# Side-chain substitutions in a minibinder against a calcineurin-like phosphoesterase

The target was a calcineurin-like phosphoesterase domain-containing protein from *Labilibaculum antarcticum*, possibly a single domain of it. Its site comprised largely hydrophobic strands bordered by loops bearing histidines and charged residues. The binder had 69 residues, including three strands and a helix. All structures and binding outcomes below came from computation, and none was measured.

Target sequence: MQLRLKSYLYKNIRLSGYGIVPPTPFTRKDYEARDLESDVIHPQKGAYFSTTTGIVKPIPSDYFITKPSIEEQLHNIDPKSSIWICHSPPYGGKLDVSWEQTHLGSKALTNQISKRQPILSLHGHIHESPMLSGTWIEKIGESYCINPGRNAQQLHAVIIELDEKGILYSLQHTVFGNCKW

Starting binder: DRIVIRVAELDDDDDDDLFLVVRAEKPTDNDEDFEPVVASVDASSVNKKTTRRALAAFLEVLDELRRRR

Folding the sequences together gives this model.
């Protein structure tokens, strides 16, 4: 099953959403795919997917091979979208740092952001990263990439102000404060 | 005209699901509020009720934080 990129027009600002992440240690595989087309995935015992009717099935042995990679799917991102909402953070910077001090983001996403240069890309998934790396925001080229993070004690949110032309006026994190501009 | 976008990763306490919630809005004279732009990118649940509840909770907390600042 191929997952569609969703695109939303909000006034003159177009947003695209993409919810698939690279493989995780968790057993539910509905929203996971190879990051790169060349990746080889060895699923853990008990890996499964679920249907909309609630039926749970073991993944077939070719589940990840027959599913398009994140790399292949991101080639279809709407070229007019200036704001991307992608659950996985980009790979290798300060937005995808795990408790094990490893990078868990998507290389495909990093490459596509670098190529297409959206104004904003908005992420989550690796909620510990801002606390561990010291930041919730970084640039890839001129693109601002954001992971608010999350913990149990405080609401982590980023508040962004821009105009209808896409000019950014402020970037504020409710815990870490304003991004100096 | 300014557009405000709010981003958070929230859970639904009832279903223990996590959602990346994004809402864009602009000031209006009579709150011609925009339908939230929600990209559920961690959808362990496809339940529309859960998504709407997460967005409502996010907005309430942000409004409370702004009032306290």
């Amino acid at each position: 099953m191929q997952l569609r990129l969703k695109s939303y027009l909000y006034k003159n600002i177009r947003l695209s959403g993409y919810g698939i992440v690279p493989p995780t240690p968790f057993t539910r595989k509905d929203y996971e795919a190879r990051d790169l087309e060349s990746d080889v995935i060895h699923p853990q015992k008990g890996a499964y997917f679920s249907t909309t009717t609630g039926i749970v099935k073991p993944i077939p042995s070719d589940y990840f091979i027959t599913k398009p990679s994140i790399e292949e799917q991101l080639h279809n991102i709407d070229p007019k979208s200036s704001i991307w909402i992608c659950h996985s953070p980009p790979y290798g910077g300060k937005l995808d740092v795990s408790w094990e001090q490893t990078h868990l983001g998507s290389k495909a996403l990093t490459n596509q952001i670098s190529k297409r240069q959206p104004i904003l890309s908005l992420h989550g998934h690796i909620h510990e990263s801002p606390m561990l790396s010291g930041t919730w925001i970084e640039k890839i080229g001129e693109s601002y990439c954001i992971n608010p993070g999350r913990n149990a004690q405080q609401l982590h949110a980023v508040i962004i102000e821009l105009d209808e032309k896409g000019i950014l006026y402020s970037l504020q994190h409710t815990v870490f404060g304003n991004c100096k501009w | 005209d300014r557009i405000v976008i709010r981003v958070a990763e929230l859970d639904d306490d009832d279903d223990d699901d996590l959602f990346l919630v994004v809402r864009a809005e602009k000031p209006t004279d009579n709150d011609e509020d925009f339908e939230p732009v929600v990209a559920s990118v961690d959808a362990s649940s496809v339940n529309k009720k859960t998504t709407r509840r997460a967005l409502a909770a996010f907005l309430e907390v942000l409004d409370e934080l702004r009032r306290r600042r």

Residues belong to the binder unless marked as the target's.

## Design 1: I3H, V4F, F34N, R69H

In the first strand, I3 lay against target Y10, L162 and E164, while V4 grazed target I159 and I160. Loop residue F34 had no lasting contact, and terminal R69 only marginal ones.

The design ranked lower than the start and was dropped. It could not be placed reliably on the target, so contacts offered no explanation.

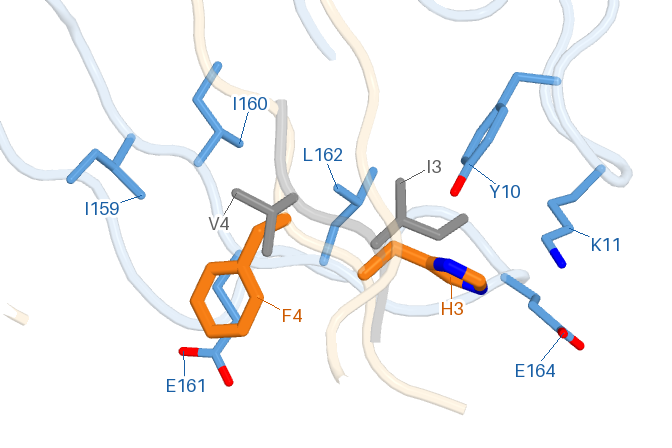
I3H and V4F near target Y10, I160 and L162, with old side chains gray, new ones orange and target residues blue. Only one of the repeated predictions is pictured each time, with dashes for its possible hydrogen bonds; the text counts only contacts that most of the models share.

## Design 2: D11Q, K26D

First-strand D11 formed a salt bridge with target R150. Loop residue K26 formed one with target E164 but sat near the like-charged target K11.

The pair was predicted to stabilize the complex, and this became the running best. Q11 hydrogen-bonded to target R150, while D26 touched target K11 and made a backbone hydrogen bond to target Y10. New salt bridges joined D17 to target R28 and D29 to target K11. Relief of lysine repulsion may have contributed, although neither substitution was tested alone.

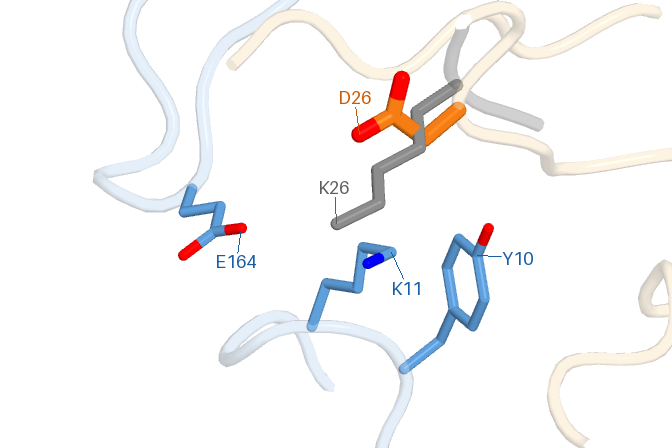
K26D with target Y10, K11 and E164.

## Design 3: A24L, D26R, V38L, A39L

Strand residues A24 and V38 only brushed the target, whereas A39 rested on target L3 and I85. D26 contacted target Y10 and K11.

The set was predicted to be harmless but brought no gain, and was not kept. L24 reached target Y10 and L15, L38 met target M1, Y8 and L15, and L39 made backbone bonds with target M1. R26 lost the aspartate's firm contacts, which perhaps offset the added packing.

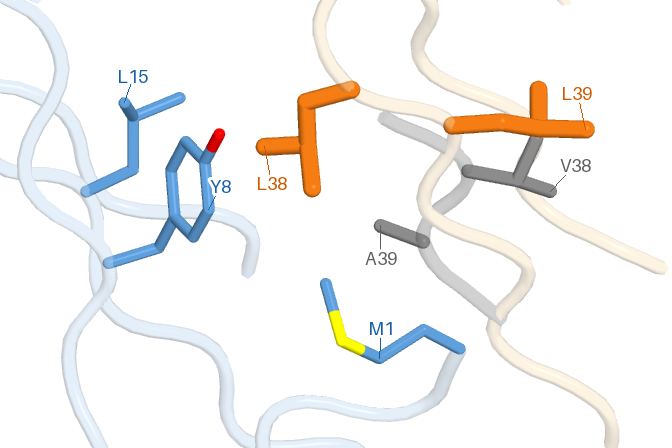
V38L and A39L with target M1, Y8 and L15, the old binder superposed on the new pose.

## Design 4: I5L, Q11R, D42G, S44G

First-strand I5 contacted target I160 and L162. Q11 hydrogen-bonded to target R150, and loop residues D42 and S44 to target H87 and Y31, respectively.

This design scored level with the running best, which stood. L5 reproduced the isoleucine's contacts, as suits a similarly sized hydrophobic residue. R11 lay against target R150 despite their like charges, and both glycines gave up hydrogen bonds, with no evident net cost.

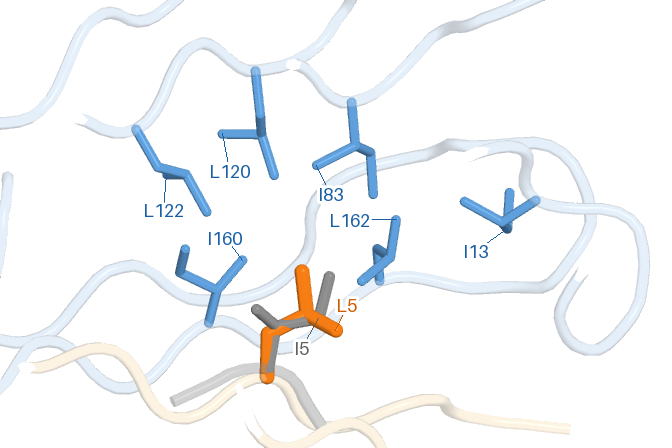
I5L among target I83, L122, I160 and L162.

## Design 5: D17E, L18W

Loop residue D17 formed a salt bridge with target R28, and second-strand L18 leaned on target H127 and R150.

The ranking was essentially unchanged, and neither substitution was retained. E17 and W18 kept the same partners, suggesting room for larger side chains but little reward for them.

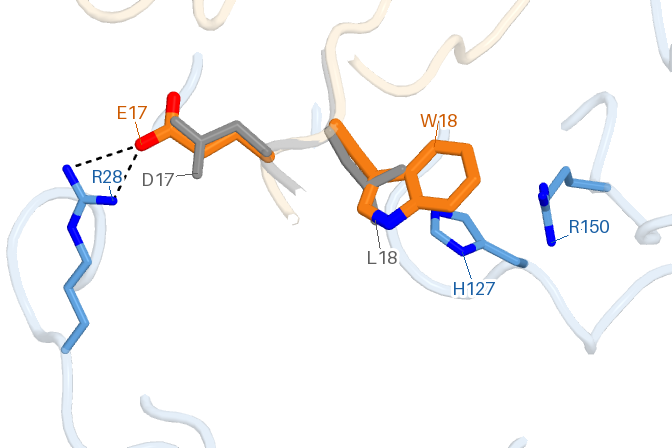
L18W and D17E with target R28, H127 and R150.

## Design 6: R6I, L18R, A43L, A57L

R6 in the first strand touched target I159, L18 touched target H127 and R150, and loop residue A43 touched target Q2. Helical A57 made no sustained contact.

Together the substitutions were predicted to be harmful and were discarded. L57 reached target L155, but I6, R18 and L43 only skimmed the surface. Arginine at position 18 may have been repelled by target R150.

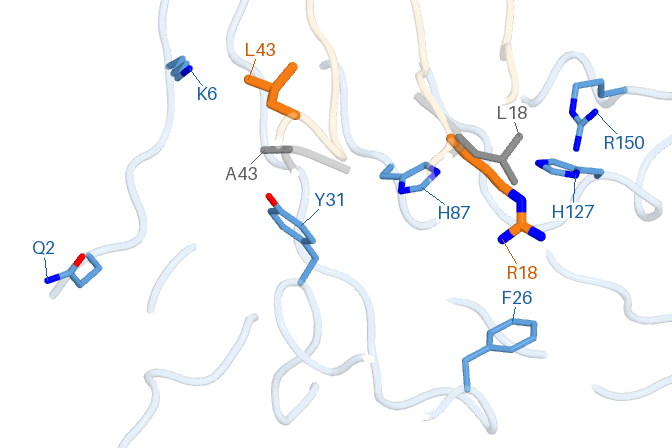
L18R and A43L with target Q2, Y31, H127 and R150.

## Design 7: Q11R, L20V, E25F, S44R

Second-strand L20 sat against target I85, H87 and H123, and E25 grazed target Y10. Q11 and S44 hydrogen-bonded to target R150 and Y31, respectively.

The result was inferior by the score, leaving design 2 in place. The shorter V20 no longer reached target H123, R44 lost contact, and F25 remained peripheral. R11 again neighboured target R150, but design 4 had tolerated that, so lost contacts elsewhere seemed the likelier cause.

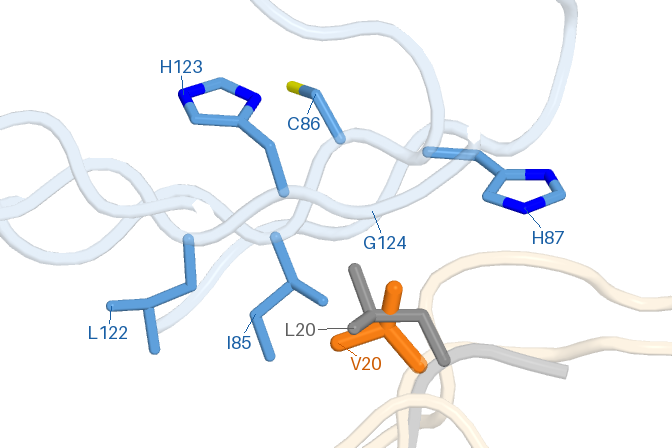
L20V with target I85, H87 and H123.

## Design 8: R6H, L18D, D42G

R6 rested on target I159, L18 lay against target H127 and R150, and D42 hydrogen-bonded to target H87.

This combination scored above the running best and replaced it. H6 kept its partner, and G42 made only faint contact. D18 hydrogen-bonded to target H127 and formed a salt bridge with target R150, which also gained a bond to the L10 backbone. Charge complementarity would fit the series at position 18, where tryptophan accompanied no change and arginine a decline, although each came with other substitutions.

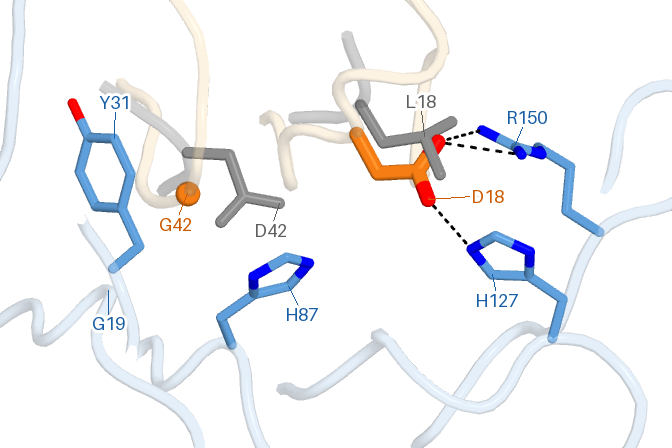
L18D and D42G with target H87, H127 and R150.

## Design 9: I3S, V22A

I3 nestled among target Y10, I13, L162 and E164, and second-strand V22 contacted target I85.

The pair was predicted to destabilize the complex and was set aside. S3 kept the backbone pairing with target L162 and hydrogen-bonded to target K11, but lost the side-chain packing. A22 scarcely reached target I85. Both smaller residues probably left hydrophobic surface poorly covered.

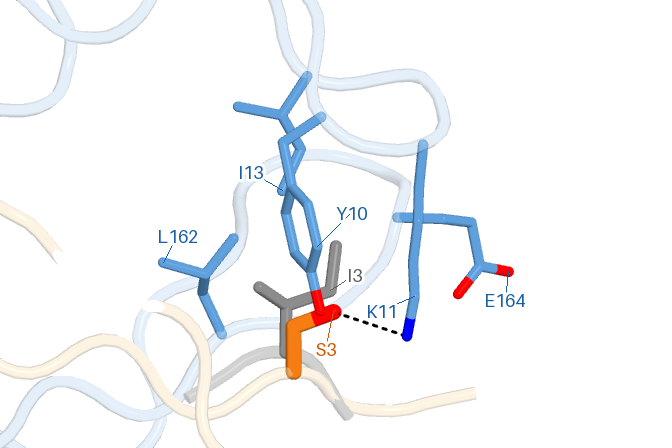
I3S with target Y10, K11, I13, L162 and E164.

## Design 10: S44D, R68Q

S44 now only brushed target Q2 and Y31, and helical R68 had no regular partner.

The design ranked alongside the running best and was not adopted. D44 approached target R28 without forming a salt bridge, and Q68 remained unengaged, consistent with both positions being peripheral.

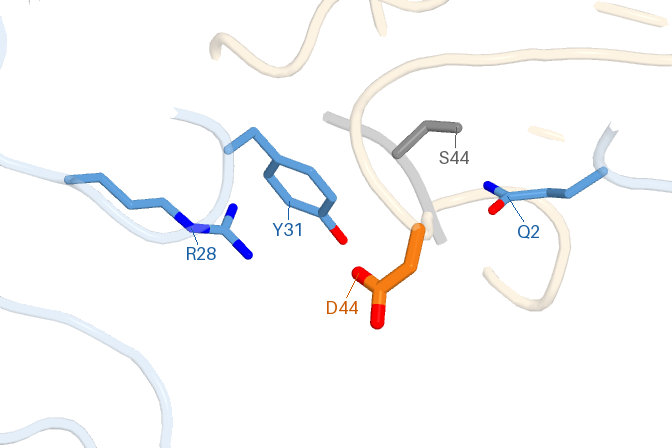
S44D with target Q2, R28 and Y31.

## Design 11: E25F, A43G, S44A, L65W

A43 lay against target Y31, while E25 and S44 made only glancing contacts. Helical L65 no longer touched the target consistently.

Superior by the score, this design became the running best. W65 spanned target L155, I159 and T174 and hydrogen-bonded to the backbone of the last. Nearby, F58 gained contact with target A157, and L62 with target L155. Since F25, G43 and A44 hardly engaged the target, the large indole ring, able both to pack and to donate a hydrogen bond, was the likeliest contributor, though it was not isolated.

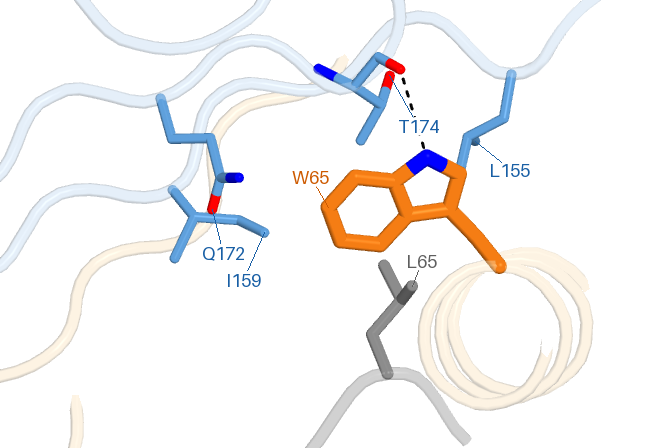
L65W with target L155, I159 and T174, the old binder superposed on the new pose.

## Design 12: R2K, A44I

First-strand R2 formed a salt bridge with target E161 and lay on target Y169. A44 grazed target R28 and Y31.

The design scored below the running best and was dropped. K2 kept the tyrosine contact but lost the salt bridge, I44 stayed marginal, and W65 left target L155. Lysine's shorter reach may have mattered despite the conserved charge.

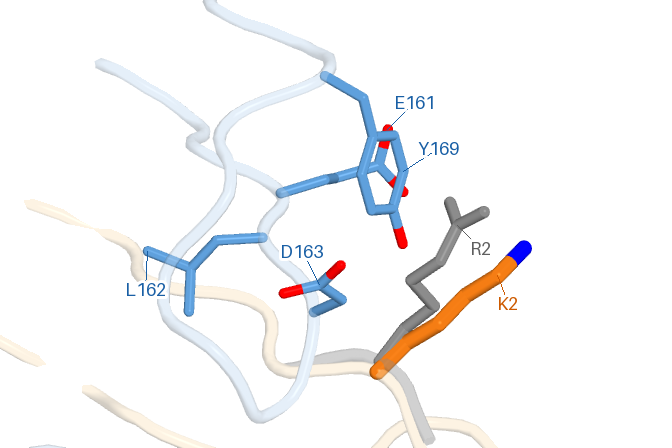
R2K with target E161 and Y169.

## Design 13: D26E, A44Q

D26 had a salt bridge to target K11 and a backbone hydrogen bond to target Y10. A44 sat at the interface's fringe.

These substitutions were predicted to be harmful and were not kept. E26 preserved both interactions but came close to the like-charged target E164, and D29 lost its bridge to target K11. Q44 added little. The longer acid may have introduced repulsion.

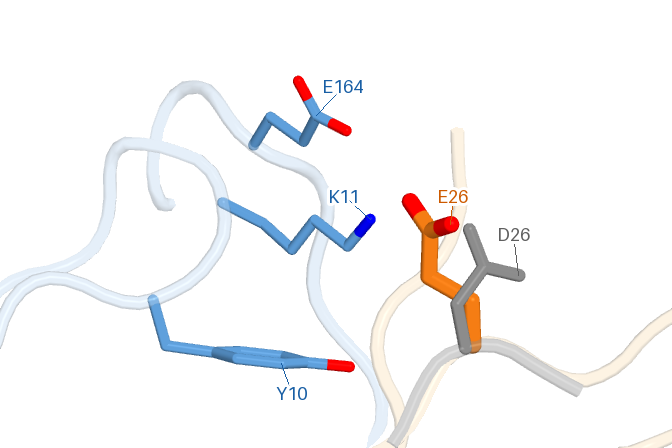
D26E with target Y10, K11 and E164.

## Design 14: S40P, S45E

Third-strand S40 made backbone hydrogen bonds with target M1 and L3, whereas loop residue S45 had no persistent contact.

The design ranked lower, so the running best stayed. Neither new residue engaged the target, and V38 lost its backbone pairing with target M1. Proline lacks an amide hydrogen and probably disrupted this strand edge.

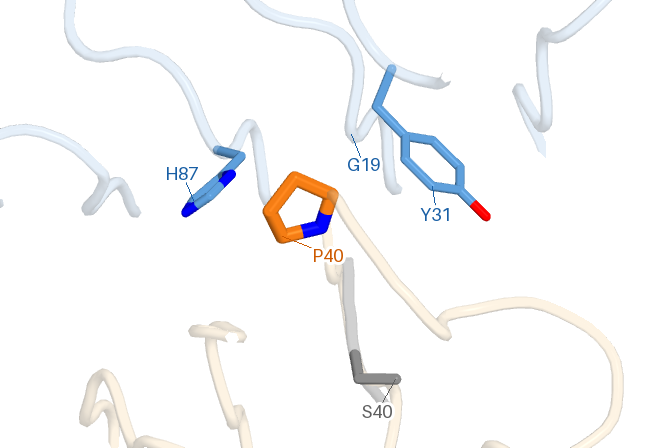
S40P with target G19, Y31 and H87, the old binder superposed on the new pose.

## Design 15: I3M, F25Y, E35T

I3 contacted target Y10, L162 and E164. F25 and loop residue E35 each skimmed target Y10.

The set was inferior by the score and was discarded. M3 met target Y10, K11 and I13 and kept only its backbone pairing with target L162, while Y25 and T35 stayed marginal. D26 lost its bond to target Y10. Flexible methionine may have fitted less well than branched isoleucine.

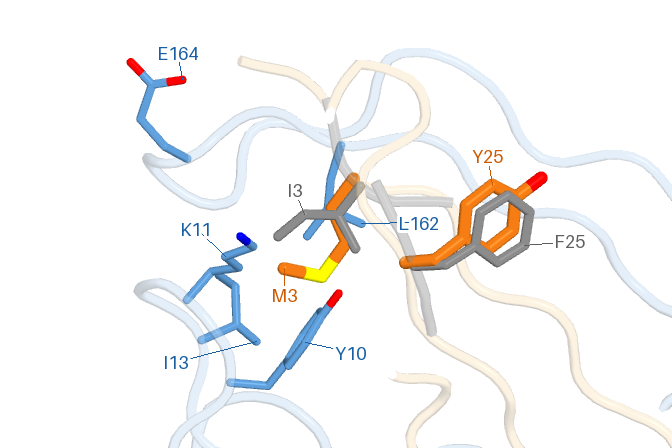
I3M and F25Y with target Y10, K11, I13 and L162.

## Design 16: I5V, L20W, V61Y

I5 lay against target I160 and L162, L20 against target I85 and H123, and helical V61 against target L155.

The combination was predicted to destabilize the complex and was not retained. V5 fell short of target L162, and Y61 added target T174. W20 extended to target L122, G124 and P148, but D18 lost target H127 and V22 lost target I85. The bulky ring may have displaced its strand neighbours.

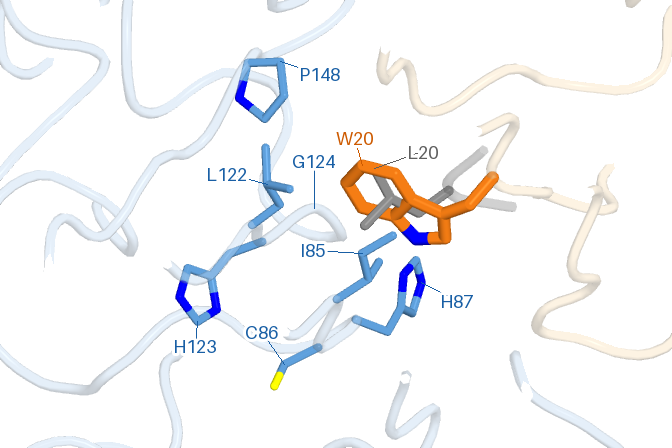
L20W with target I85, L122, H123, G124 and P148.

## Design 17: A8S, V61T

First-strand A8 grazed target P148, H156 and A157, and V61 rested on target L155.

This design scored below the running best and was dropped. S8 touched target A157, and T61 touched target L155, A157 and T174, but the L10 backbone lost its bond to target R150. Placing hydroxyls against nonpolar surface without new hydrogen bonds may have carried a desolvation cost.

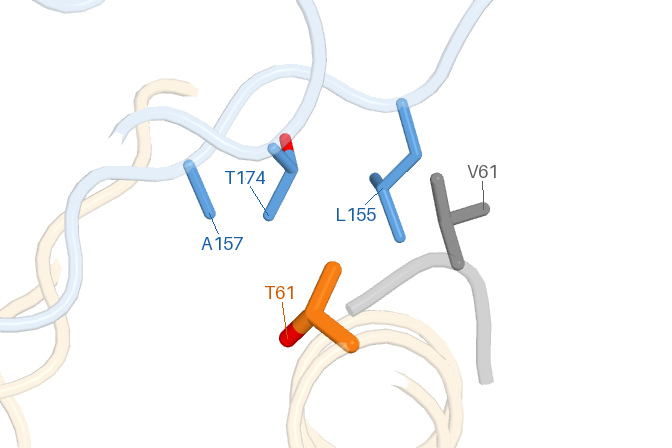
V61T with target L155, A157 and T174, the old binder superposed on the new pose.

## The final design and what the predictions favor

Design 11 was the best overall and ranked far higher than the start, with a confidently predicted interface. It carried R6H, D11Q, L18D, E25F, K26D, D42G, A43G, S44A and L65W.

Final binder: DRIVIHVAELQDDDDDDDFLVVRAFDPTDNDEDFEPVVASVGGASVNKKTTRRALAAFLEVLDEWRRRR

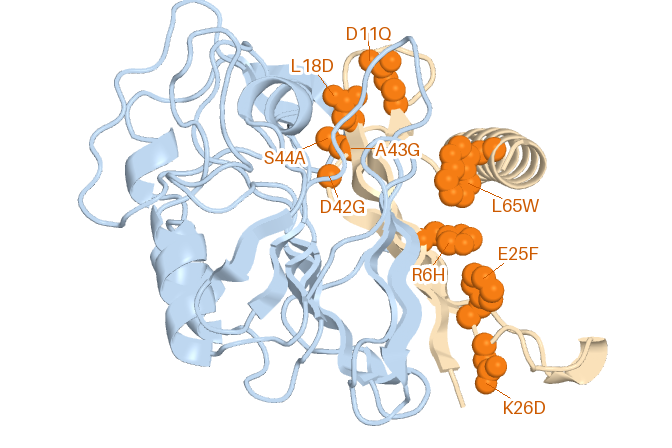
The final complex, with the target pale blue, the binder pale orange and side chains differing from the start as orange spheres.

The predictions favored backbone pairing of I3, I5 and V7 with target L162, I160 and V158, and of V38 and S40 with the target's N-terminus. Medium-sized aliphatic side chains suited the hydrophobic core: isoleucine at 3, isoleucine or leucine at 5, leucine at 20 and valine at 22. On the helix, nonpolar F58, V61 and L62 with the large W65 covered the patch around target L155.

At the rim, the favored design placed D18 by target R150 and H127, D17 by target R28, D26 and D29 by target K11, and R2 by target E161. E9 hydrogen-bonded to target H87 and H127.

The predictions argued against proline at 40, smaller or polar core residues, tryptophan at 20, arginine at 18, and even the conservative R2K and D26E. Because substitutions were always tested in groups, these position-specific preferences remain inferences.